# Fitting an antibody to a helical surface of MurR

A protein surface that mixes oily side chains with charged ones poses a chemical problem: a binder must cover the first kind without stripping water from the second and leaving it unpartnered. Our target, the HTH-type transcriptional regulator MurR from Lysinibacillus (possibly just one domain of it), offers such a surface across its helices and neighboring loops. All structures and changes in binding described here are computed, not measured.

Target sequence: MNLLDRMRDQFHSFTEKEQVIASYIIQRTSIQNENITVLAKELNTSPATITRFCKKVGCKSFIEMKMELERGAAIHKSLNNQRT

Starting antibody Fv: VH: EVQLQQSGPELVQPGASVKISCKTSGYTFTYLIIHWVKQSHGKSLEWIGGIDPGSGKASYKQSFKDKATLTVDKSSSTAYMELNSLTSEDSAVYYCATSNHEYWGQGTLVTVSA VL: DILLTQSPAILSVSPGERVSFSCRASQSVHFFLHWFQQRINGSPRLLIEYATRSASGIPSRFSGSGSGTDFTLTINSVESEDIADYYCQQLLNKPYTFGSGTKLEIK

Backbone model:
């Protein structure tokens, strides 16, 4: 089950702050250019809160969460690129 | 490209069972949930249930828990829905769809003769 | 179960007109509201995901707005190929319910 499906399945059990974090991630195309400090400022929260959220949805870290999101976004792209 | 190819139409007697297949291609089978949707003639769409192909765990709308059984075969990247104890109320087009309902099968018409 | 109420049941408009479809949820679905087009004899086609985000390959004349309980799909200039039924669906709480649909007719 991919990361976006895991967030959706857990969304009703998230706290209000966790729902803000999840909403931001789900509604954006990519967060690859954002570091955890910038994201925390944008969402009016802390890097520690974002790290706890990552672990709650099954990622070891914010970096791993970005990698999982990129893998999902690249499924169609990677199939095309792999044929060349 | 992502494709979901469903098995062909079924004409069956009341009380029988049918098993509809949904063969997927163009992505890693275990990455997306497979959902099943019913559409009776001239009616809206009704979510039946969904299955996580990685775990094989299924969830159902309560009214379908005793009607439908969702399974997967990872080796063939195919999802299945079995409908049991068919009645005329089960006559419909049945669709499979991926997680966010972005990709849909072509539909399988099930007709239960009176 | 979350009830999605679509209104009106039928929209009848002329080519080039702007049209809006309403979907109201019986409780908040936040942004987990998606819009589908279904042409006669066709499978549903995803138009808008997460209330406002256009699906891949969808013409720019389609847009979505709203959050929480009140959602709108808009076609800013209707074309003859847009004759179809339009459905909303929430994907937040199981069972993932659909609205009853709005039929778009072209005069």
């Amino acid at each position: 089950m991919n990361l976006l499906d895991r967030m959706r399945d857990q969304f009703h059990s998230f706290t209000e702050k966790e729902q803000v974090i999840a909403s931001y991630i789900i509604q954006r195309t990519s967060i690859q250019n954002e570091n955890i400090t910038v994201l925390a400022k944008e969402l009016n929260t802390s890097p520690a809160t974002i790290t706890r959220f990552c672990k709650k949805v099954g990622c070891k870290s914010f970096i791993e969460m970005k990698m999982e999101l990129e893998r999902g976004a690249a499924i169609h792209k990677s199939l095309n690129n792999q044929r060349t | 490209e992502v494709q979901l190819q469903q098995s062909g139409p079924e004409l069956v007697q009341p009380g029988a069972s049918v098993k509809i297949s949904c063969k997927t291609s163009g992505y890693t089978f275990t990455y997306l949930i497979i959902h099943w949707v019913k559409q009776s003639h001239g009616k809206s769409l009704e979510w039946i249930g969904g299955i996580d192909p990685g775990s094989g765990k299924a969830s159902y709308k309560q009214s379908f828990k005793d009607k439908a059984t969702l399974t997967v075969d990872k080796s063939s990247s195919t999802a299945y829905m079995e409908l049991n104890s068919l009645t005329s109320e089960d006559s419909a087009v049945y669709y499979c769809a991926t997680s966010n309902h972005e990709y849909w099968g072509q539909g399988t018409l099930v007709t239960v003769s009176a | 179960d979350i009830l999605l109420t679509q209104s009106p049941a039928i929209l009848s408009v002329s080519p080039g007109e702007r049209v809006s479809f309403s979907c109201r949820a019986s409780q908040s679905v936040h942004f987990f509201l998606h819009w589908f087009q279904q042409r006669i004899n066709g499978s549903p086609r995803l138009l808008i995901e997460y209330a406002t985000r256009s699906a891949s390959g969808i013409p720019s004349r389609f847009s979505g707005s709203g959050s929480g309980t009140d959602f709108t799909l808009t076609i800013n200039s209707v074309e003859s190929e847009d004759i179809a039924d339009y459905y909303c669906q929430q994907l937040l709480n199981k069972p993932y319910t659909f609205g009853s649909g709005t039929k778009l007719e072209i005069k």

The prefixes H: and L: mark the antibody's heavy and light chains, and unprefixed residues belong to the target. Numbering runs sequentially along each chain rather than following an antibody scheme. Each variant adds one mutation to the parent sequence, meaning the best design so far, and is compared with it.

## 1. L:Phe31 to Leu

With L:Phe31 to Leu, the predicted interface is better than that of the starting design. In CDR-L1, the phenylalanine lies against Phe11, Ser23, Ile26 and Gln27, whereas leucine touches only Ser23. However, L:Tyr50 and L:Thr52 gain hydrogen bonds to Gln27, and L:Leu92 reaches His12. The smaller side chain may let its neighbors settle closer. This variant becomes the parent sequence.

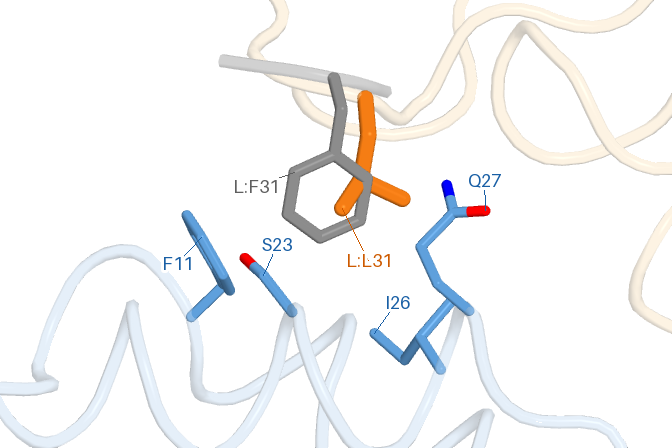
L:Phe31 to Leu, with the old side chain in gray, the new one in orange, and target residues Phe11, Ser23, Ile26 and Gln27 in blue. Each close-up shows one of several predicted models, with close polar atoms joined by dashes; some don't hold up in repeat predictions, and the text doesn't count them.

## 2. L:Tyr96 to Phe

For L:Tyr96 to Phe, the computed verdict on binding is neutral. This CDR-L3 tyrosine only grazes Arg8 and Asp9, and phenylalanine only grazes Arg8. The hydroxyl seems to contribute little, and the parent sequence stands.

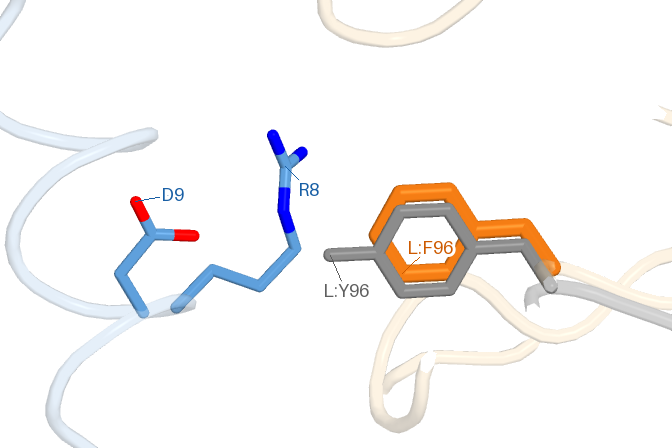
L:Tyr96 to Phe, beside Arg8 and Asp9.

## 3. L:Ser56 to Pro

L:Ser56 to Pro is a predicted gain for binding. The CDR-L2 serine hydrogen-bonds to Asn80 and, through its backbone, to Arg83. Proline instead rests against His76 and Leu79. Elsewhere, H:Tyr103 gains packing and a hydrogen bond at Ile75, and L:Leu31 reaches Gln27, while H:Glu102 loses its bond to His76.

Exposed hydrogen bonds compete with water, so trading them for nonpolar contact with a rigid ring plausibly pays. The proline is carried forward.

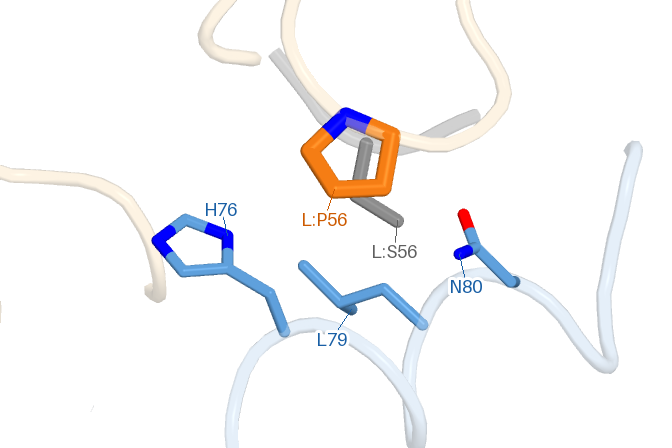
L:Ser56 to Pro, with His76, Leu79 and Asn80.

## 4. H:Ser99 to Gln

H:Ser99 to Gln leaves predicted target engagement greatly reduced. The serine, in CDR-H3, hydrogen-bonds to Asp5. With glutamine, the complex cannot be modelled reliably, so there are no new contacts to interpret. Glutamine can also donate hydrogen bonds, but it may be too long for a space that suits a small hydroxyl. Serine stays.

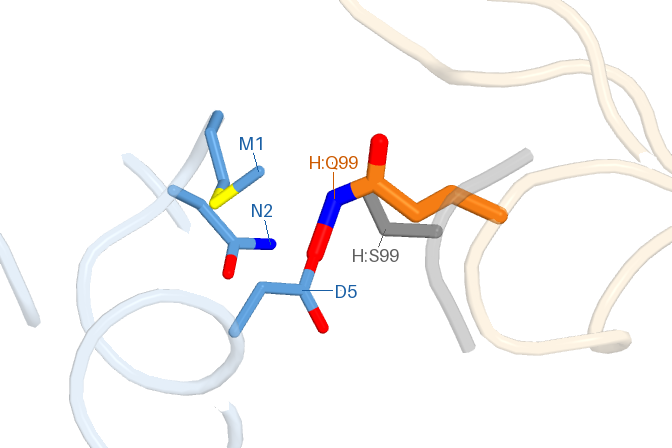
H:Ser99 to Gln, near Met1, Asn2 and Asp5.

## 5. L:Leu91 to Asp

Swap L:Leu91 to Asp and the antibody is expected to bind more strongly. This CDR-L3 leucine engages Arg8 only through a backbone hydrogen bond. Aspartate keeps that bond, packs against the arginine and forms a salt bridge with it. H:Tyr27 also gains contact with Ile75, and H:Tyr31 bonds to the Glu68 backbone.

The new charge pair probably outweighs the losses: the H:Asn100 hydrogen bond to Arg8, and the packing of H:Tyr103 on Leu79 and L:Leu31 on Gln27. Aspartate joins the parent sequence.

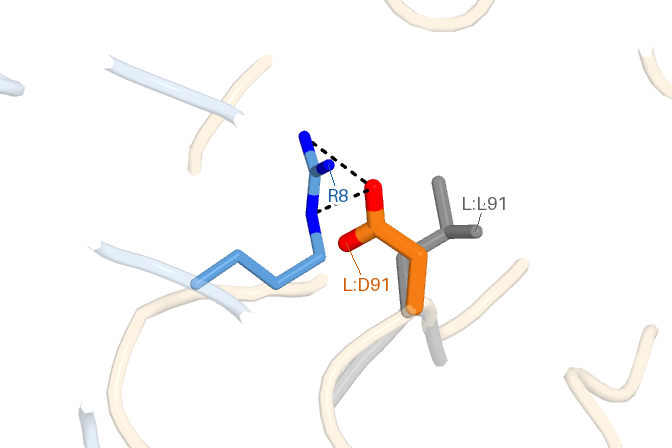
L:Leu91 to Asp, next to Arg8.

## 6. L:His30 to Tyr

If the antibody acquires L:His30 to Tyr, the modelled complex is about as stable as before. Either ring at this CDR-L1 position leans on Phe11, so the larger one apparently adds little. L:Leu31 regains contact with Gln27 without a clear benefit, and histidine is retained.

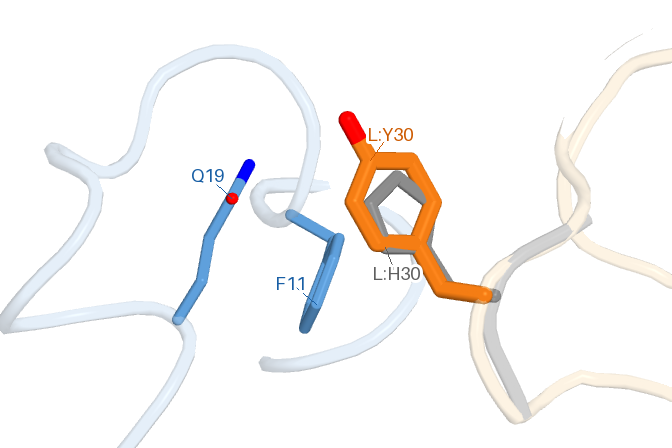
L:His30 to Tyr, with Phe11 and Gln19.

## 7. L:Arg53 to Leu

The predicted interface for L:Arg53 to Leu is likely on a par with that of the parent sequence. From CDR-L2, arginine hydrogen-bonds to the backbone of Ile26 and Arg28. Leucine cannot do this and instead packs against Gln27, as does L:Leu31, while H:Tyr27 loses Ile75. The new packing may offset the lost bonds. The mutation is not adopted.

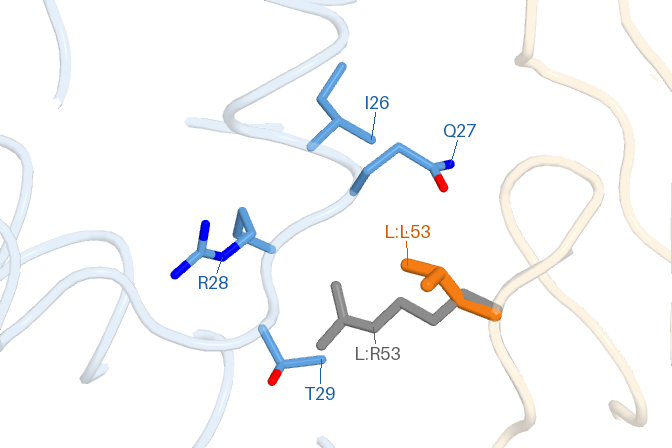
L:Arg53 to Leu, alongside Ile26, Gln27, Arg28 and Thr29.

## 8. H:Tyr103 to Gly

Looking at H:Tyr103 to Gly, the predicted effect on binding is neutral. The CDR-H3 tyrosine packs against Ile75 and Lys77 and hydrogen-bonds to the backbone of both. Glycine makes no lasting contact, and the H:Tyr31 bond to Glu68 also disappears. The contacts do not explain why so much can be removed at so little cost. The parent sequence keeps its tyrosine.

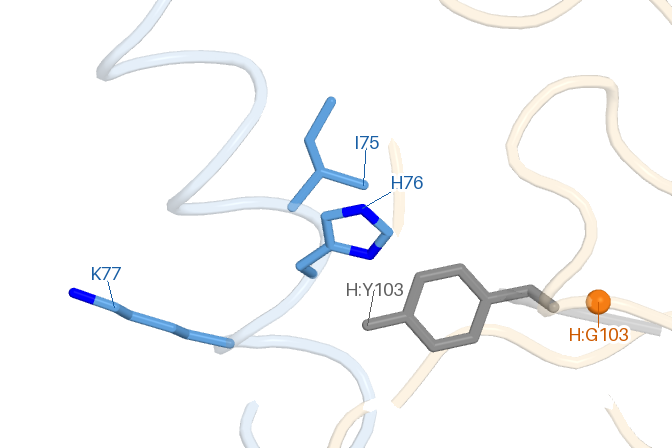
H:Tyr103 to Gly, near Ile75, His76 and Lys77.

## 9. L:Phe32 to Leu

L:Phe32 to Leu is a large predicted loss for binding. This CDR-L1 ring contacts Arg8, Phe11 and Ile26 together, and the leucine variant yields no trustworthy binding arrangement. Leucine is also hydrophobic, but it probably lacks the reach and flat face needed to span all three. Phenylalanine remains.

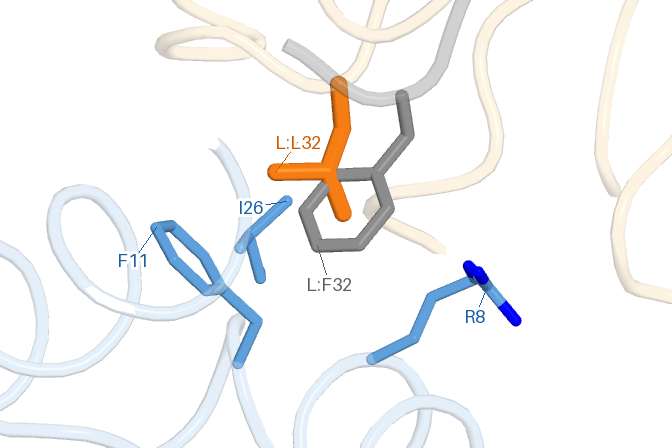
L:Phe32 to Leu, among Arg8, Phe11 and Ile26.

## 10. L:Leu92 to Phe

With L:Leu92 to Phe, computed target engagement is comparable to that of the parent sequence. Both side chains pack from CDR-L3 against Phe11 and His12. L:Leu31 picks up Phe11 and Gln27, but H:Ile33 loses Asp5 and L:Asp91 loses its backbone bond to Arg8. The extra bulk seems merely to redistribute contacts, so leucine stays.

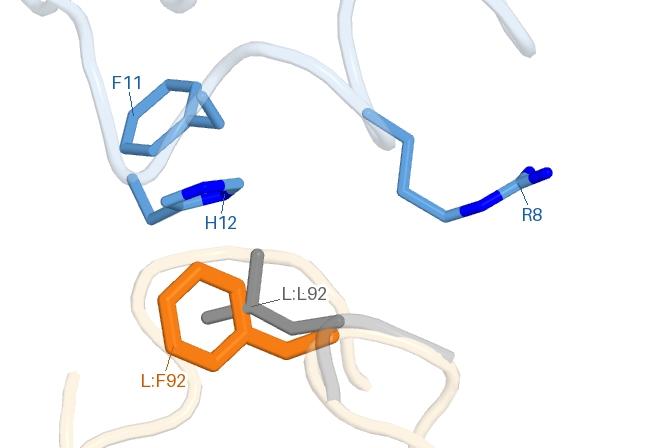
L:Leu92 to Phe, with Arg8, Phe11 and His12.

## 11. L:Asn93 to Thr

Change L:Asn93 to Thr and the antibody is predicted to bind much like the parent sequence. Both residues hydrogen-bond to His12 from CDR-L3, suggesting that either small polar group will serve. The H:Tyr27 contact with Ile75 and the H:Tyr31 bond to Glu68 drop out at no evident cost. Asparagine is kept.

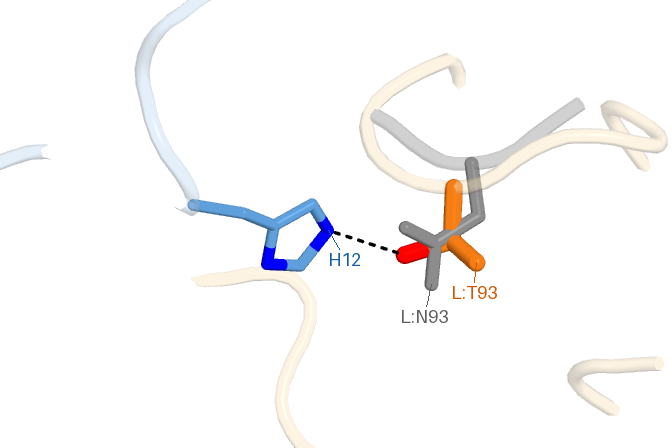
L:Asn93 to Thr, beside His12.

## 12. L:Glu49 to Val

Given L:Glu49 to Val, the complex is expected to be about as stable as before. This framework glutamate only brushes His76, and valine has no consistent target contact. L:Leu31 and L:Arg53 gain packing on Gln27 but lose their contacts with Ile26 and Arg28, respectively, and H:Tyr31 loses its Glu68 bond. The position appears peripheral, and the parent sequence is unchanged.

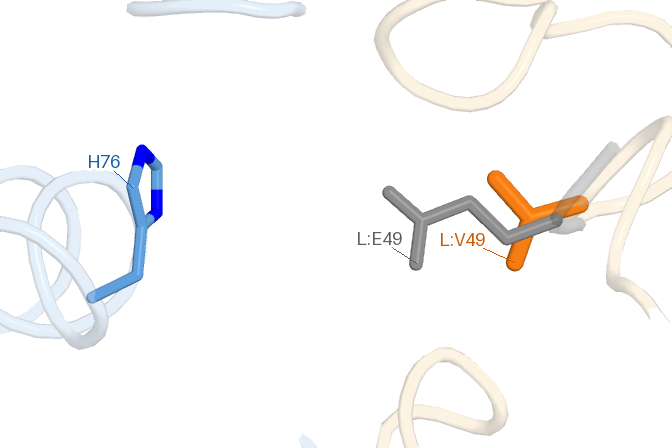
L:Glu49 to Val, near His76.

## 13. L:Phe32 to Tyr

The modelled interface with L:Phe32 to Tyr is roughly as good as that of the parent sequence. Tyrosine preserves the packing against Arg8, Phe11 and Ile26. A few contacts shift elsewhere, including loss of the L:Asp91 backbone bond to Arg8. Taken with the leucine variant, this suggests that the aromatic ring is what matters, while a hydroxyl is simply tolerated. Phenylalanine is retained.

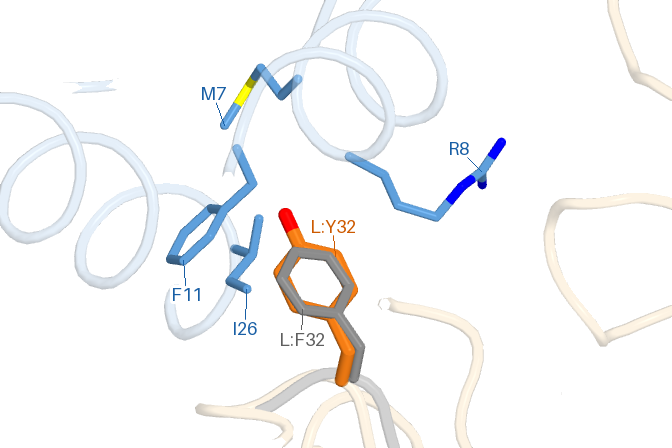
L:Phe32 to Tyr, with Met7, Arg8, Phe11 and Ile26.

## 14. H:Tyr31 to Glu

For H:Tyr31 to Glu, the binding prediction comes out neutral. The CDR-H1 tyrosine packs against Asn2, Arg71, Gly72 and Ile75, and hydrogen-bonds to the backbone of Glu68 and Gly72. Its own backbone bonds to Asn2. Glutamate keeps a backbone bond to Asn2, still touches Arg71 and Ile75, and forms a salt bridge with Arg71. The charge pair may only repay what the tyrosine supplied, and the mutation is not carried forward.

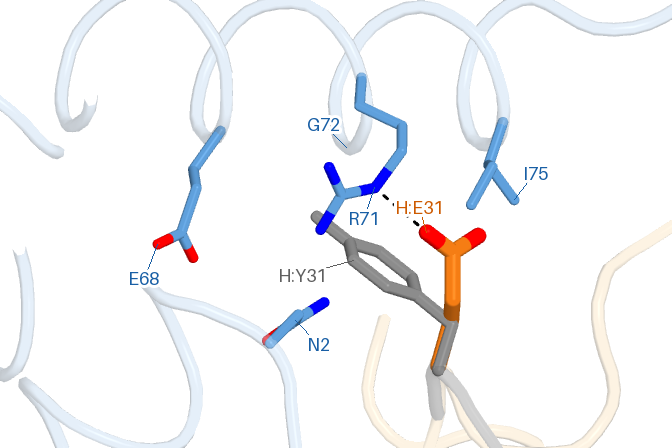
H:Tyr31 to Glu, among Asn2, Glu68, Arg71, Gly72 and Ile75.

## 15. H:Leu32 to Met

H:Leu32 to Met is binding-neutral in the prediction. In CDR-H1, leucine skims Asn2 and Ile75, while methionine skims Asn2 and Asp5. Neither engages the target closely, which probably explains the indifference, and small contact changes elsewhere bring no net benefit. Leucine stays.

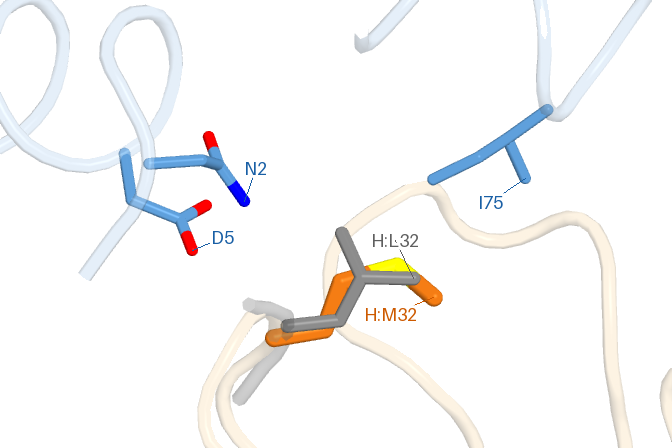
H:Leu32 to Met, near Asn2, Asp5 and Ile75.

## What this target wants from a binder

The best design carries three mutations: L:Phe31 to Leu, L:Ser56 to Pro and L:Leu91 to Asp. It is predicted to bind far better than the starting antibody, and its interface is modelled with confidence.

Final sequence: VH: EVQLQQSGPELVQPGASVKISCKTSGYTFTYLIIHWVKQSHGKSLEWIGGIDPGSGKASYKQSFKDKATLTVDKSSSTAYMELNSLTSEDSAVYYCATSNHEYWGQGTLVTVSA VL: DILLTQSPAILSVSPGERVSFSCRASQSVHLFLHWFQQRINGSPRLLIEYATRSAPGIPSRFSGSGSGTDFTLTINSVESEDIADYYCQQDLNKPYTFGSGTKLEIK

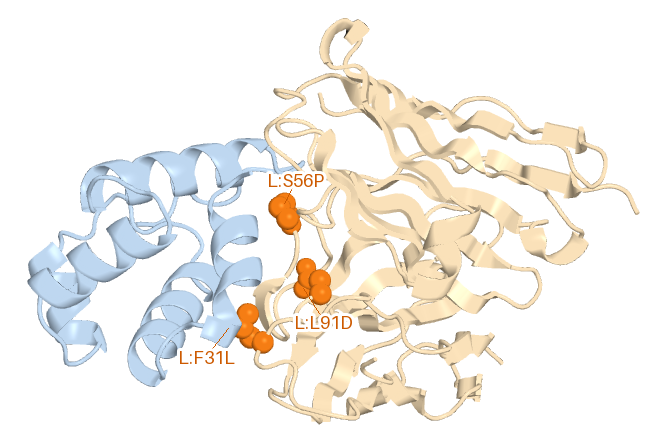
The whole final complex, with the target in pale blue, the binder in pale orange, and side chains that differ from the start as orange spheres.

The predictions favor an aromatic ring at L:32 spanning Arg8, Phe11 and Ile26, an aspartate at L:91 pairing with Arg8, and a small hydroxyl at H:99 for Asp5. They also prefer leucine to phenylalanine at L:31, beside Ser23 and Ile26, and proline to serine at L:56, where it meets His76 and Ser78 in the final model. L:Tyr50 and L:Thr52 supply hydrogen bonds to Gln27, although neither position is varied here.

Around these anchors there is latitude. Histidine or tyrosine serves at L:30, leucine or phenylalanine at L:92, and asparagine or threonine at L:93. Even the many contacts of H:Tyr31 and H:Tyr103 can be individually altered or removed with little predicted change, so a well-connected residue is not necessarily an essential one.

Above all, the predictions argue against replacing the L:32 ring with an aliphatic side chain such as leucine, or lengthening H:Ser99 to glutamine. They favor side chains matched in size, shape and charge to the target residues they face, and give no reward for the extra bulk tried around Phe11.